# Engineering a nanobody against a tRNA-binding domain

The starting design is a nanobody that sits with all three CDR loops and part of its framework against the tRNA-binding domain of the phenylalanine–tRNA ligase beta subunit from Mycoplasmoides gallisepticum. All complexes here are modelled, and all outcomes are predicted rather than measured.

Target sequence: FSMIDYLIIGKIFTIKKHPHAEKLNICSIQISDNKFINIISDSPNLFDQTKVLNKYVIVAMEGAELPNGITVINRDIRGMNSSGLLCSYADLNPQSSEYLSEYDSKNIIILDKANLGDTEVY

Starting binder: EVQLVESGGGLVQAGGSLRLSCAASGFTFRSPGDGWYRQAPGKQRVVVASIYIGGKIYYPDSVKGRFTISRDNAKNTVYLQMNSLKPEDTAVYYCAKLRLGRRFRYHWGQGTQVTVSS

Here is the predicted structure of the unmutated complex.
């Protein structure tokens, strides 16, 4: 019996501007060798593609329960489907509002080294 | 089940130093978020240091410059170096580790007492 992991390492494959919202990006995220999902994000660091393309991210898939009590759902955002959430430091810490900067609360975590699909990070 | 074991607490004079360690038993994965928390008598448990994947580190102002969190990934151990200790640092110190997978879940140790005498 294999367990379903909702919180995994993914890799940013492409980033495209949302056709109907200037602050949103549509990210194609690789979650396994042959599986990609689309995630829509307003994270500001996604606009500097040279720093984030082909880098690793923490993906919360539909059904994930985050430490702040939120359950991730798939949804349509301005007419485009989003199949998860790219985690920020705020998503990882229930006390984050007292200690994180606005930048760290808004920007997704980017990793230079990781293994695709892992539940461990380095 | 995961168990975290803190060590290195004790009684110390004001101005002194202590180094706390947190070792995990029952699993060997690396956490995306490690932290040290403390709870003084009659107060809520609060964070005093956090280290996340990507190397991001946070300290509240009350300990910034005096406390240093570090991690030895090979030993799956997180440390808290506490310098220039003050009587108000007296508390039970807990380590916490975040685990990915099915759901986010913080794992807590049982704590280690730190007492700073004036």
């Amino acid at each position: 019996f294999s367990m379903i992991d909702y919180l995994i390492i993914g890799k940013i494959f492409t980033i495209k501007k949302h056709p109907h919202a200037e602050k949103l990006n549509i990210c194609s995220i690789q979650i396994s060798d042959n599986k990609f999902i689309n995630i829509i994000s307003d994270s500001p660091n996604l606009f500097d593609q040279t720093k984030v393309l082909n880098k690793y991210v923490i993906v919360a898939m539909e059904g994930a329960e985050l430490p702040n009590g939120i359950t991730v759902i798939n949804r349509d955002i301005r007419g485009m489907n989003s199949s998860g959430l790219l985690c920020s430091y705020a998503d990882l810490n229930p006390q984050s509002s007292e200690y994180l900067s606005e930048y760290d609360s808004k920007n997704i975590i980017i990793l230079d080294k990781a293994n695709l699909g892992d539940t461990e990070v380095y | 089940e995961v168990q975290l074991v803190e060590s290195g607490g004790g009684l110390v004079q004001a101005g002194g130093s202590l180094r706390l360690s947190c070792a995990a038993s029952g699993f060997t994965f690396r956490s995306p978020g490690d932290g040290w928390y403390r709870q003084a008598p009659g107060k809520q448990r609060v964070v005093v240091a956090s280290i996340y994947i990507g190397g991001k580190i946070y300290y509240p102002d009350s300990v910034k410059g005096r406390f240093t969190i570090s991690r030895d990934n090979a030993k799956n151990t997180v440390y808290l170096q506490m310098n220039s200790l003050k009587p108000e640092d007296t508390a039970v110190y807990y380590c916490a580790k975040l685990r990915l997978g099915r759901r986010f879940r913080y794992h807590w140790g049982q704590g280690t007492q730190v007492t700073v005498s004036s």

Numbering runs sequentially along each chain, and residues belong to the binder unless labelled as the target's. CDR1 meets target Glu120 and Tyr122. In CDR2, Tyr52 lies against target Tyr89, Leu92 and Asn93, while Ile53 reaches a hydrophobic patch. CDR3 covers target Leu7, Leu66, Pro67 and Leu92, and the framework touches target Gln95 and Tyr99. Each trial is compared with the parent, the best design so far.

1. Isoleucine in place of Arg30, in CDR1, ranks worse. The arginine rests against target Tyr122, a contact that a short, branched side chain may be unable to keep. The variant cannot be placed reliably, so its contacts are unknown.

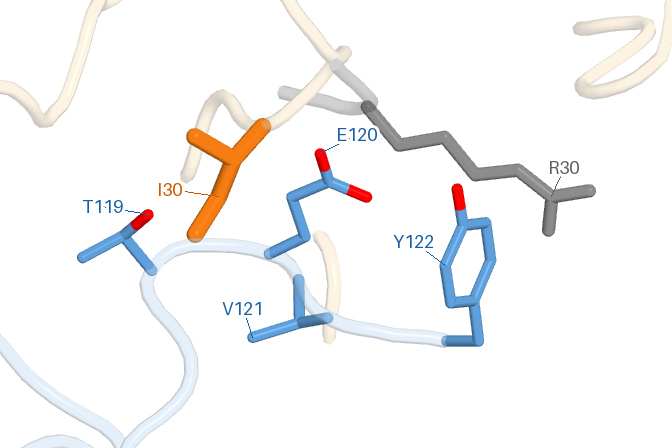
Isoleucine (orange) in place of Arg30 (gray), overlaid on the parent's pose near target Val121 and Tyr122 (blue). Each close-up shows one of several predicted models, with close polar atoms joined by dashes; only those that persist from model to model count as bonds in the text.

2. Tryptophan in place of Ile53 in CDR2, with glutamate in place of Arg102 in CDR3, ranks far worse. Ile53 fits against target Ile58, Leu111 and Val121, and Arg102 against target Tyr6. Added bulk or reversed charge could be responsible, but no dependable pose emerges.

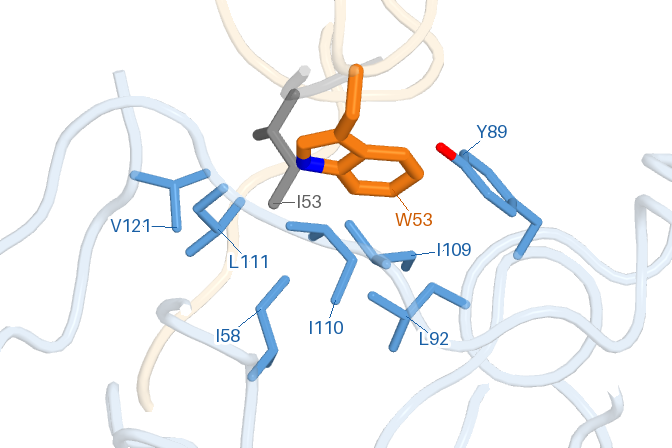
Tryptophan in place of Ile53, with target Ile58, Leu111 and Val121.

3. With phenylalanine in place of Tyr52 and isoleucine in place of Tyr58, both in CDR2, the design ranks better. Phe52 stays against target Tyr89 and Asn93, giving up the hydrogen bond to the latter and contact with target Leu92. Ile58 keeps target Leu100 and adds target Tyr99. Nonpolar packing may suit this surface, and both swaps carry forward.

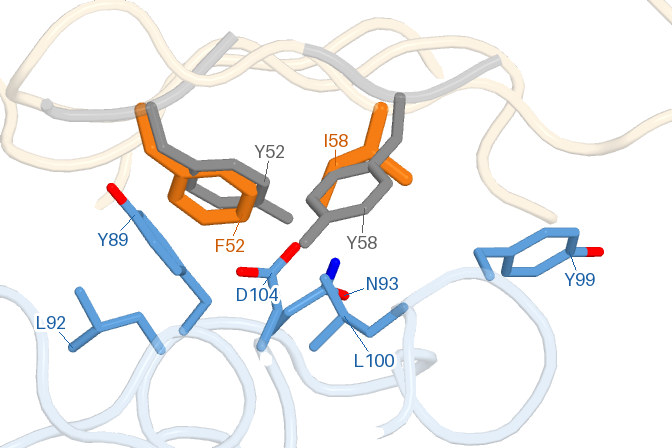
Phenylalanine and isoleucine in place of Tyr52 and Tyr58, with target Tyr89, Asn93 and Tyr99.

4. Glycine in place of Phe52 ranks worse. Packing against target Tyr89 and Asn93 disappears, and CDR3, despite gains elsewhere, loses its backbone hydrogen bonds to target Glu65. The ring probably helps seat the binder.

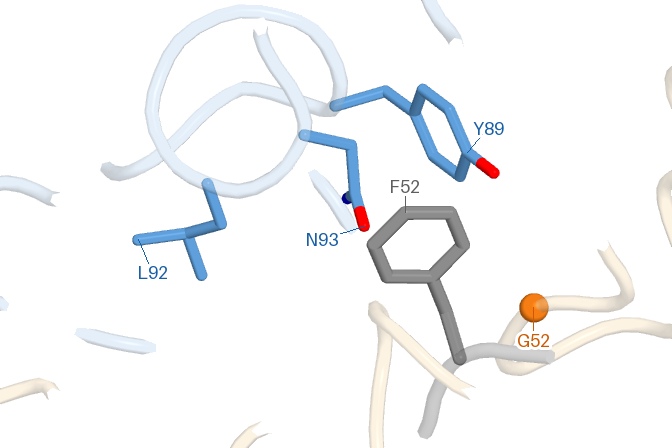
Glycine in place of Phe52, with target Tyr89, Leu92 and Asn93.

5. Methionine in place of Arg99 and tryptophan in place of Arg105 leave the ranking about the same. Neither CDR3 position holds a lasting contact before or after, so the added hydrophobic surface apparently goes unused. The parent stays.

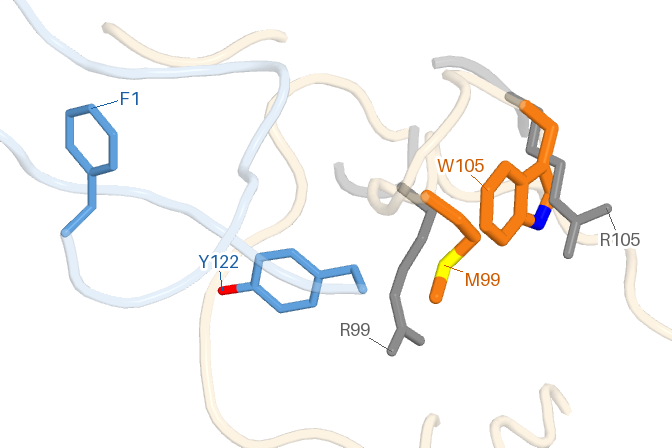
Methionine and tryptophan in place of Arg99 and Arg105, with target Phe1 and Tyr122.

6. Lysine in place of both Arg99 and Arg102 ranks about level and is not kept. Position 99 remains unengaged. Lys102 loses the salt bridge to target Glu65 but retains the backbone hydrogen bond to it and the packing against target Tyr6, suggesting that this salt bridge is dispensable.

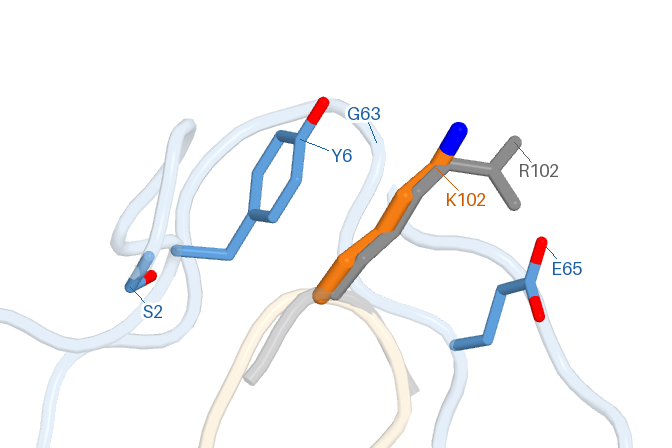
Lysine in place of Arg102, with target Tyr6 and Glu65.

7. In CDR3, methionine in place of Gly101 and tyrosine in place of Arg102 make little difference to the ranking. Tyr102 gives up the arginine's contacts and only grazes target Glu65, while Met101 reaches target Met3. Gain and loss may cancel, and neither swap is kept.

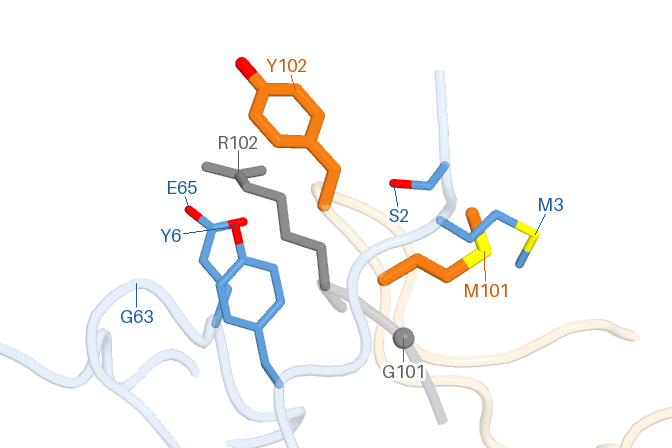
Methionine and tyrosine in place of Gly101 and Arg102, with target Met3, Tyr6 and Glu65.

8. Serine in place of Phe29, in CDR1, ranks better. The ring has no stable contact in this parent, whereas serine settles against target Glu120. A small polar group plausibly suits that acidic neighbour, and Ser29 joins the parent.

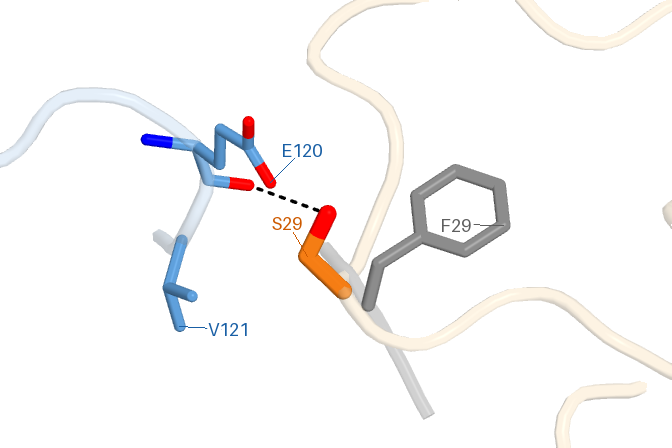
Serine in place of Phe29, with target Glu120 and Val121.

9. Combining isoleucine in place of Arg30 with proline in place of Arg105 ranks far worse. Position 30 trades packing and a hydrogen bond at target Tyr122 for contact with target Val121. The binder shifts, and CDR3 loses contacts with target Glu65. Pro105 finds no partner but may distort its loop, so either swap could contribute.

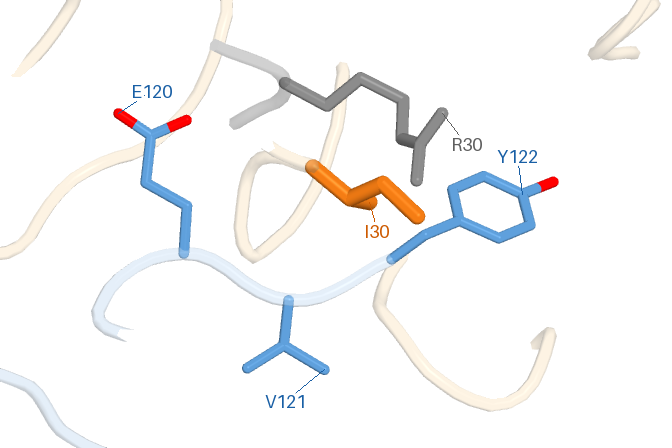
Isoleucine in place of Arg30, with target Val121 and Tyr122.

10. Valine in place of Phe104, in CDR3, ranks worse. It keeps target Leu7, Leu66 and Pro67 and the backbone hydrogen bond to target Glu65, but no longer reaches target Tyr6 or Ala64. This broad, largely nonpolar patch seems to need the larger side chain.

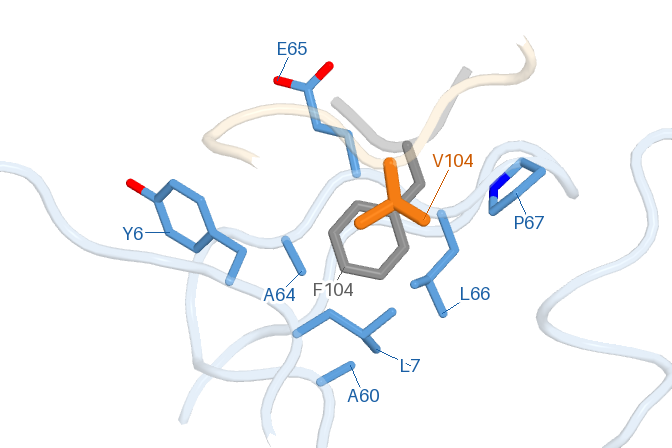
Valine in place of Phe104, with target Tyr6, Leu7, Ala64 and Pro67.

11. With tyrosine in place of Arg30 and threonine in place of Ile53, the design ranks far worse. The pose changes, and position 30 leaves target Tyr122 for target Leu111 and Val121. Thr53 keeps target Leu111 but exchanges target Ile58 for target Asp112. Losing the arginine's hydrogen bond and the isoleucine's hydrophobic fit could both matter.

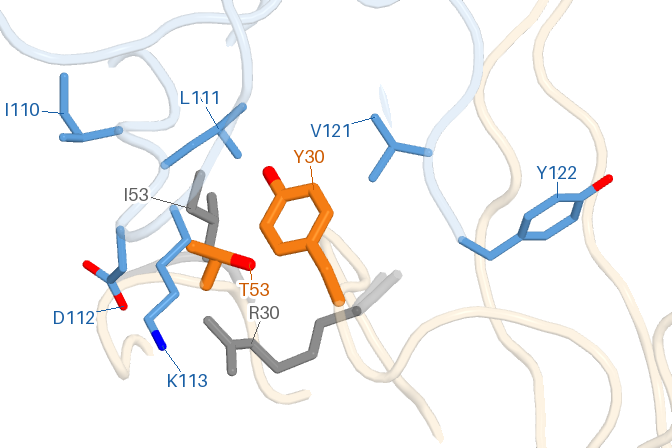
Tyrosine and threonine in place of Arg30 and Ile53, near target Leu111 and Val121, with the parent overlaid on the new pose.

12. Phenylalanine in place of Leu98, in CDR3, ranks worse. Both side chains touch target Leu92, but the binder moves and Arg103 loses its salt bridge to target Glu65. The ring may be too bulky for the parent's arrangement.

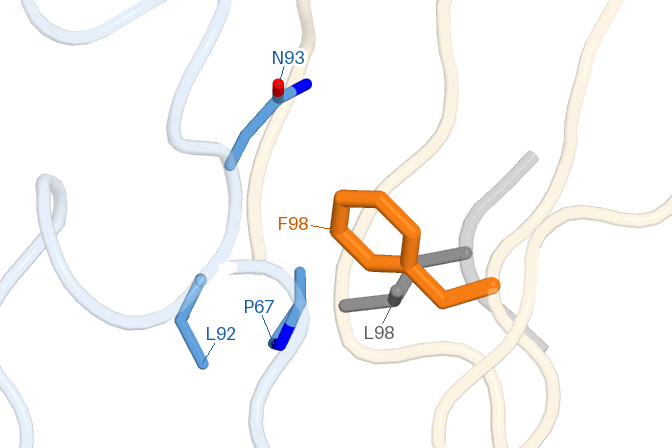
Phenylalanine in place of Leu98, with target Pro67, Leu92 and Asn93.

13. Histidine in place of Arg30, together with glutamate in place of Leu98, ranks far worse. In a shifted pose, His30 loses the hydrogen bond to target Tyr122, and Glu98 merely brushes target Leu92. Shorter reach at one site and a charge beside nonpolar surface at the other are both plausible costs.

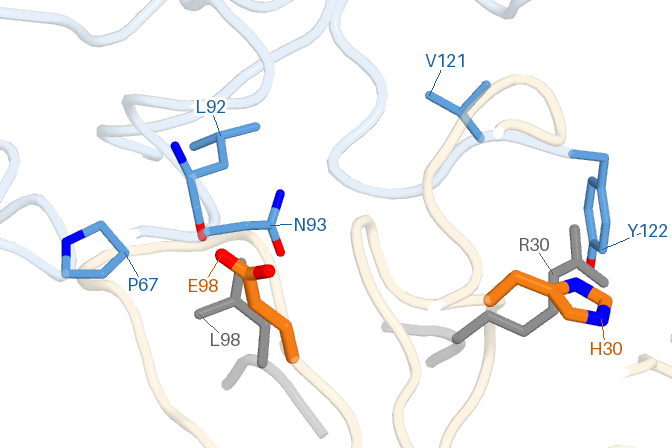
Histidine and glutamate in place of Arg30 and Leu98, with target Leu92 and Tyr122.

14. Aspartate in place of Gly54 in CDR2, with proline in place of Arg99 in CDR3, ranks better. Where glycine only skimmed target Leu111, Asp54 hydrogen-bonds to target Tyr89 and lies against target Ile109. Pro99 meets target Glu120 and may stiffen its loop. The binder resettles: Ser29 leaves target Glu120, Arg30 moves from target Tyr122 to the backbone of target Lys113, and Pro32 reaches target Ile58. Both swaps carry forward, their separate contributions unknown.

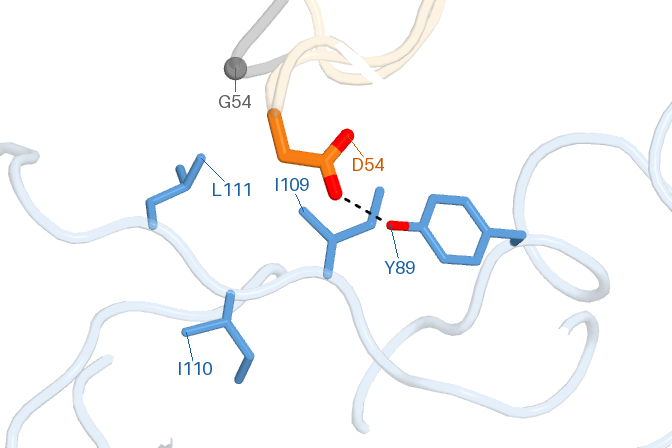
Aspartate in place of Gly54, with target Tyr89 and Ile109.

15. Arginine in place of Lys56 in CDR2, with asparagine in place of Leu100 in CDR3, ranks far worse. The leucine nestles among target Leu7, Ile8, Ile9 and Thr119 and shares a backbone hydrogen bond with target Glu120. Asn100 instead meets target Asp5 and the backbone of target Leu7. Arg56 adds a salt bridge to target Asp104, but the lost hydrophobic packing may outweigh it.

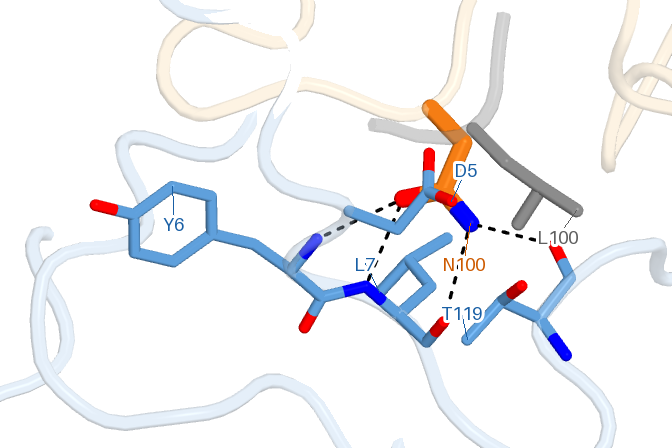
Asparagine in place of Leu100, near target Asp5 and Leu7, with the parent overlaid on the new pose.

16. On its own, glutamate in place of Leu100 ranks worse. The leucine's packing and backbone hydrogen bond vanish, and the new carboxylate lies near target Glu120, where repulsion is likely. This single swap supports a need for a nonpolar side chain here.

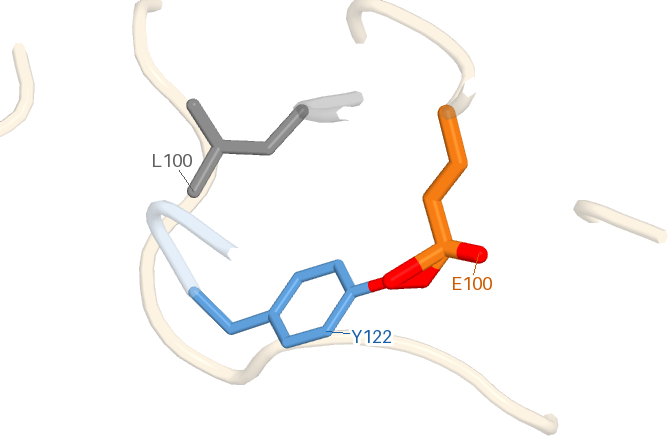
Glutamate in place of Leu100, with target Tyr122 and the parent overlaid on the new pose.

17. With tryptophan in place of Tyr59 in CDR2 and methionine in place of Arg102, the design ranks worse. Position 59 still grazes target Tyr99, and position 102 still touches target Met3. Pro99 and Leu100 lose their respective packing and backbone hydrogen bond with target Glu120, though the swapped residues' contacts do not explain why.

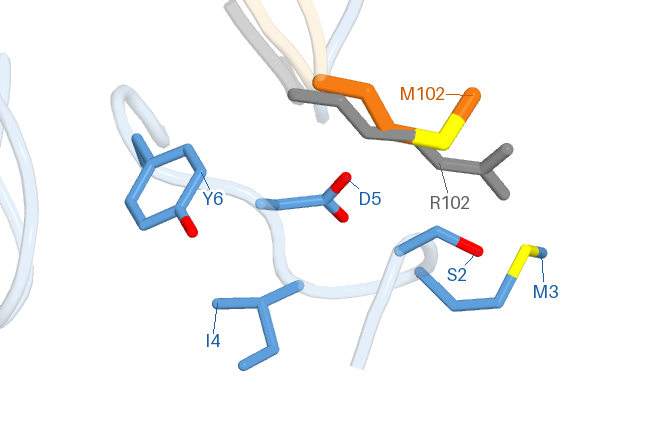
Methionine in place of Arg102, with target Met3 and Tyr6.

18. Tyrosine in place of Leu100, paired with isoleucine in place of Arg102, ranks far worse. Tyr100 retains only target Leu7, while position 102 moves from target Met3 to target Tyr6. Arg30, Pro32 and Tyr37 also lose contacts. The ring may not fit the leucine's site, although the second swap could share the blame.

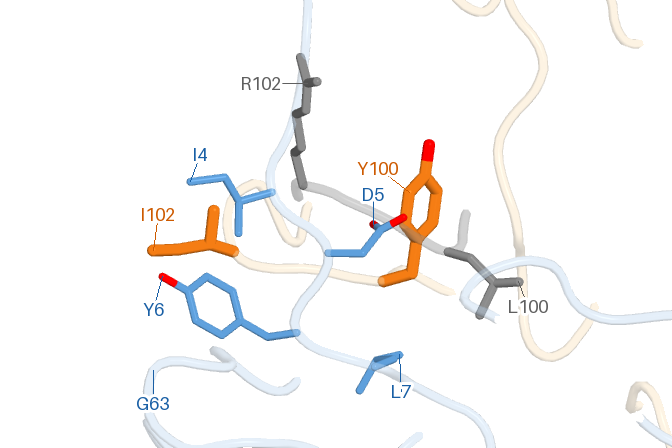
Tyrosine and isoleucine in place of Leu100 and Arg102, near target Tyr6 and Leu7, with the parent overlaid on the new pose.

19. Asparagine in place of Asp54, with glycine in place of Pro99, ranks worse. Asn54 preserves the hydrogen bond to target Tyr89 and adds one to the backbone of target Ile110, but Gly99 lets go of target Glu120. A looser CDR3 is one possible cause, and the lost charge is another.

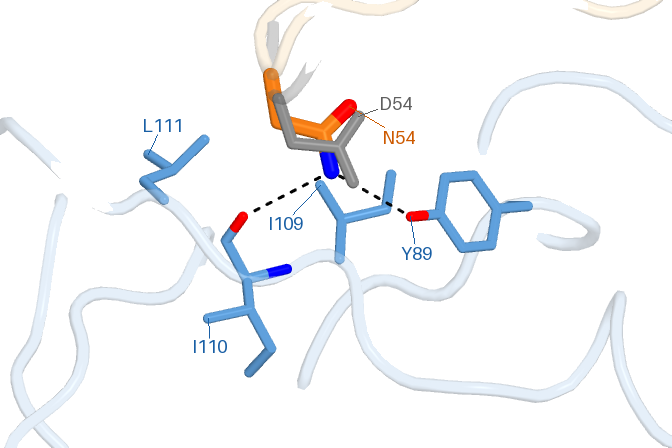
Asparagine in place of Asp54, with target Tyr89, Ile109 and Ile110.

The best design comes from trial 14 and carries Ser29, Phe52, Asp54, Ile58 and Pro99. It ranks far better than the start, and its interface is predicted with confidence.

Final binder: EVQLVESGGGLVQAGGSLRLSCAASGFTSRSPGDGWYRQAPGKQRVVVASIFIDGKIIYPDSVKGRFTISRDNAKNTVYLQMNSLKPEDTAVYYCAKLPLGRRFRYHWGQGTQVTVSS

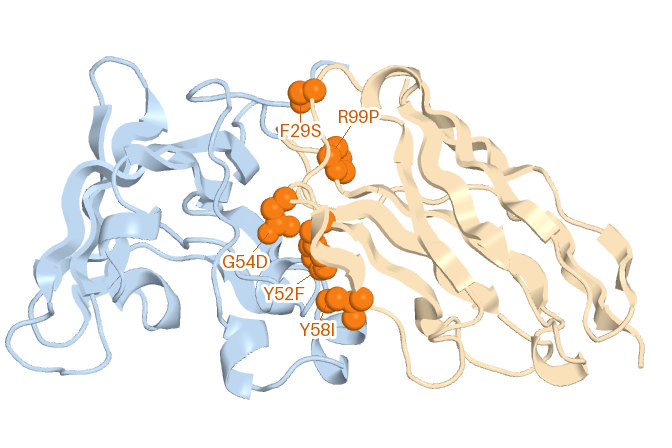
The final complex, with the target pale blue, the binder pale orange and the changed side chains as orange spheres.

The predictions favor a binder whose CDR3 fits the target's hydrophobic surface closely. Leu98 meets target Leu7 and Leu92, Leu100 lies along target Leu7 to Ile9, and Phe104 spans target Leu7, Leu66 and Pro67. Size appears to matter alongside polarity, with leucine preferred at 98 and 100 and a ring at 104. In CDR2, the favored pattern is an aromatic residue at 52 against target Tyr89 and isoleucine at 53 beside target Leu111. Ile58 is supported in company with Phe52, and Asp54 in company with Pro99. CDR1 does best with a small serine at 29 and a long, hydrogen-bonding arginine at 30.

The same predictions argue against removing the rings at 52 and 104, enlarging Leu98, or putting polar groups at the leucine sites. Every variant that replaces Arg30, Ile53 or Leu100 ranks worse, although many carry a second swap. On this target, expected binding seems to depend more on preserving well-fitted packing and hydrogen bonds to the backbone than on adding salt bridges.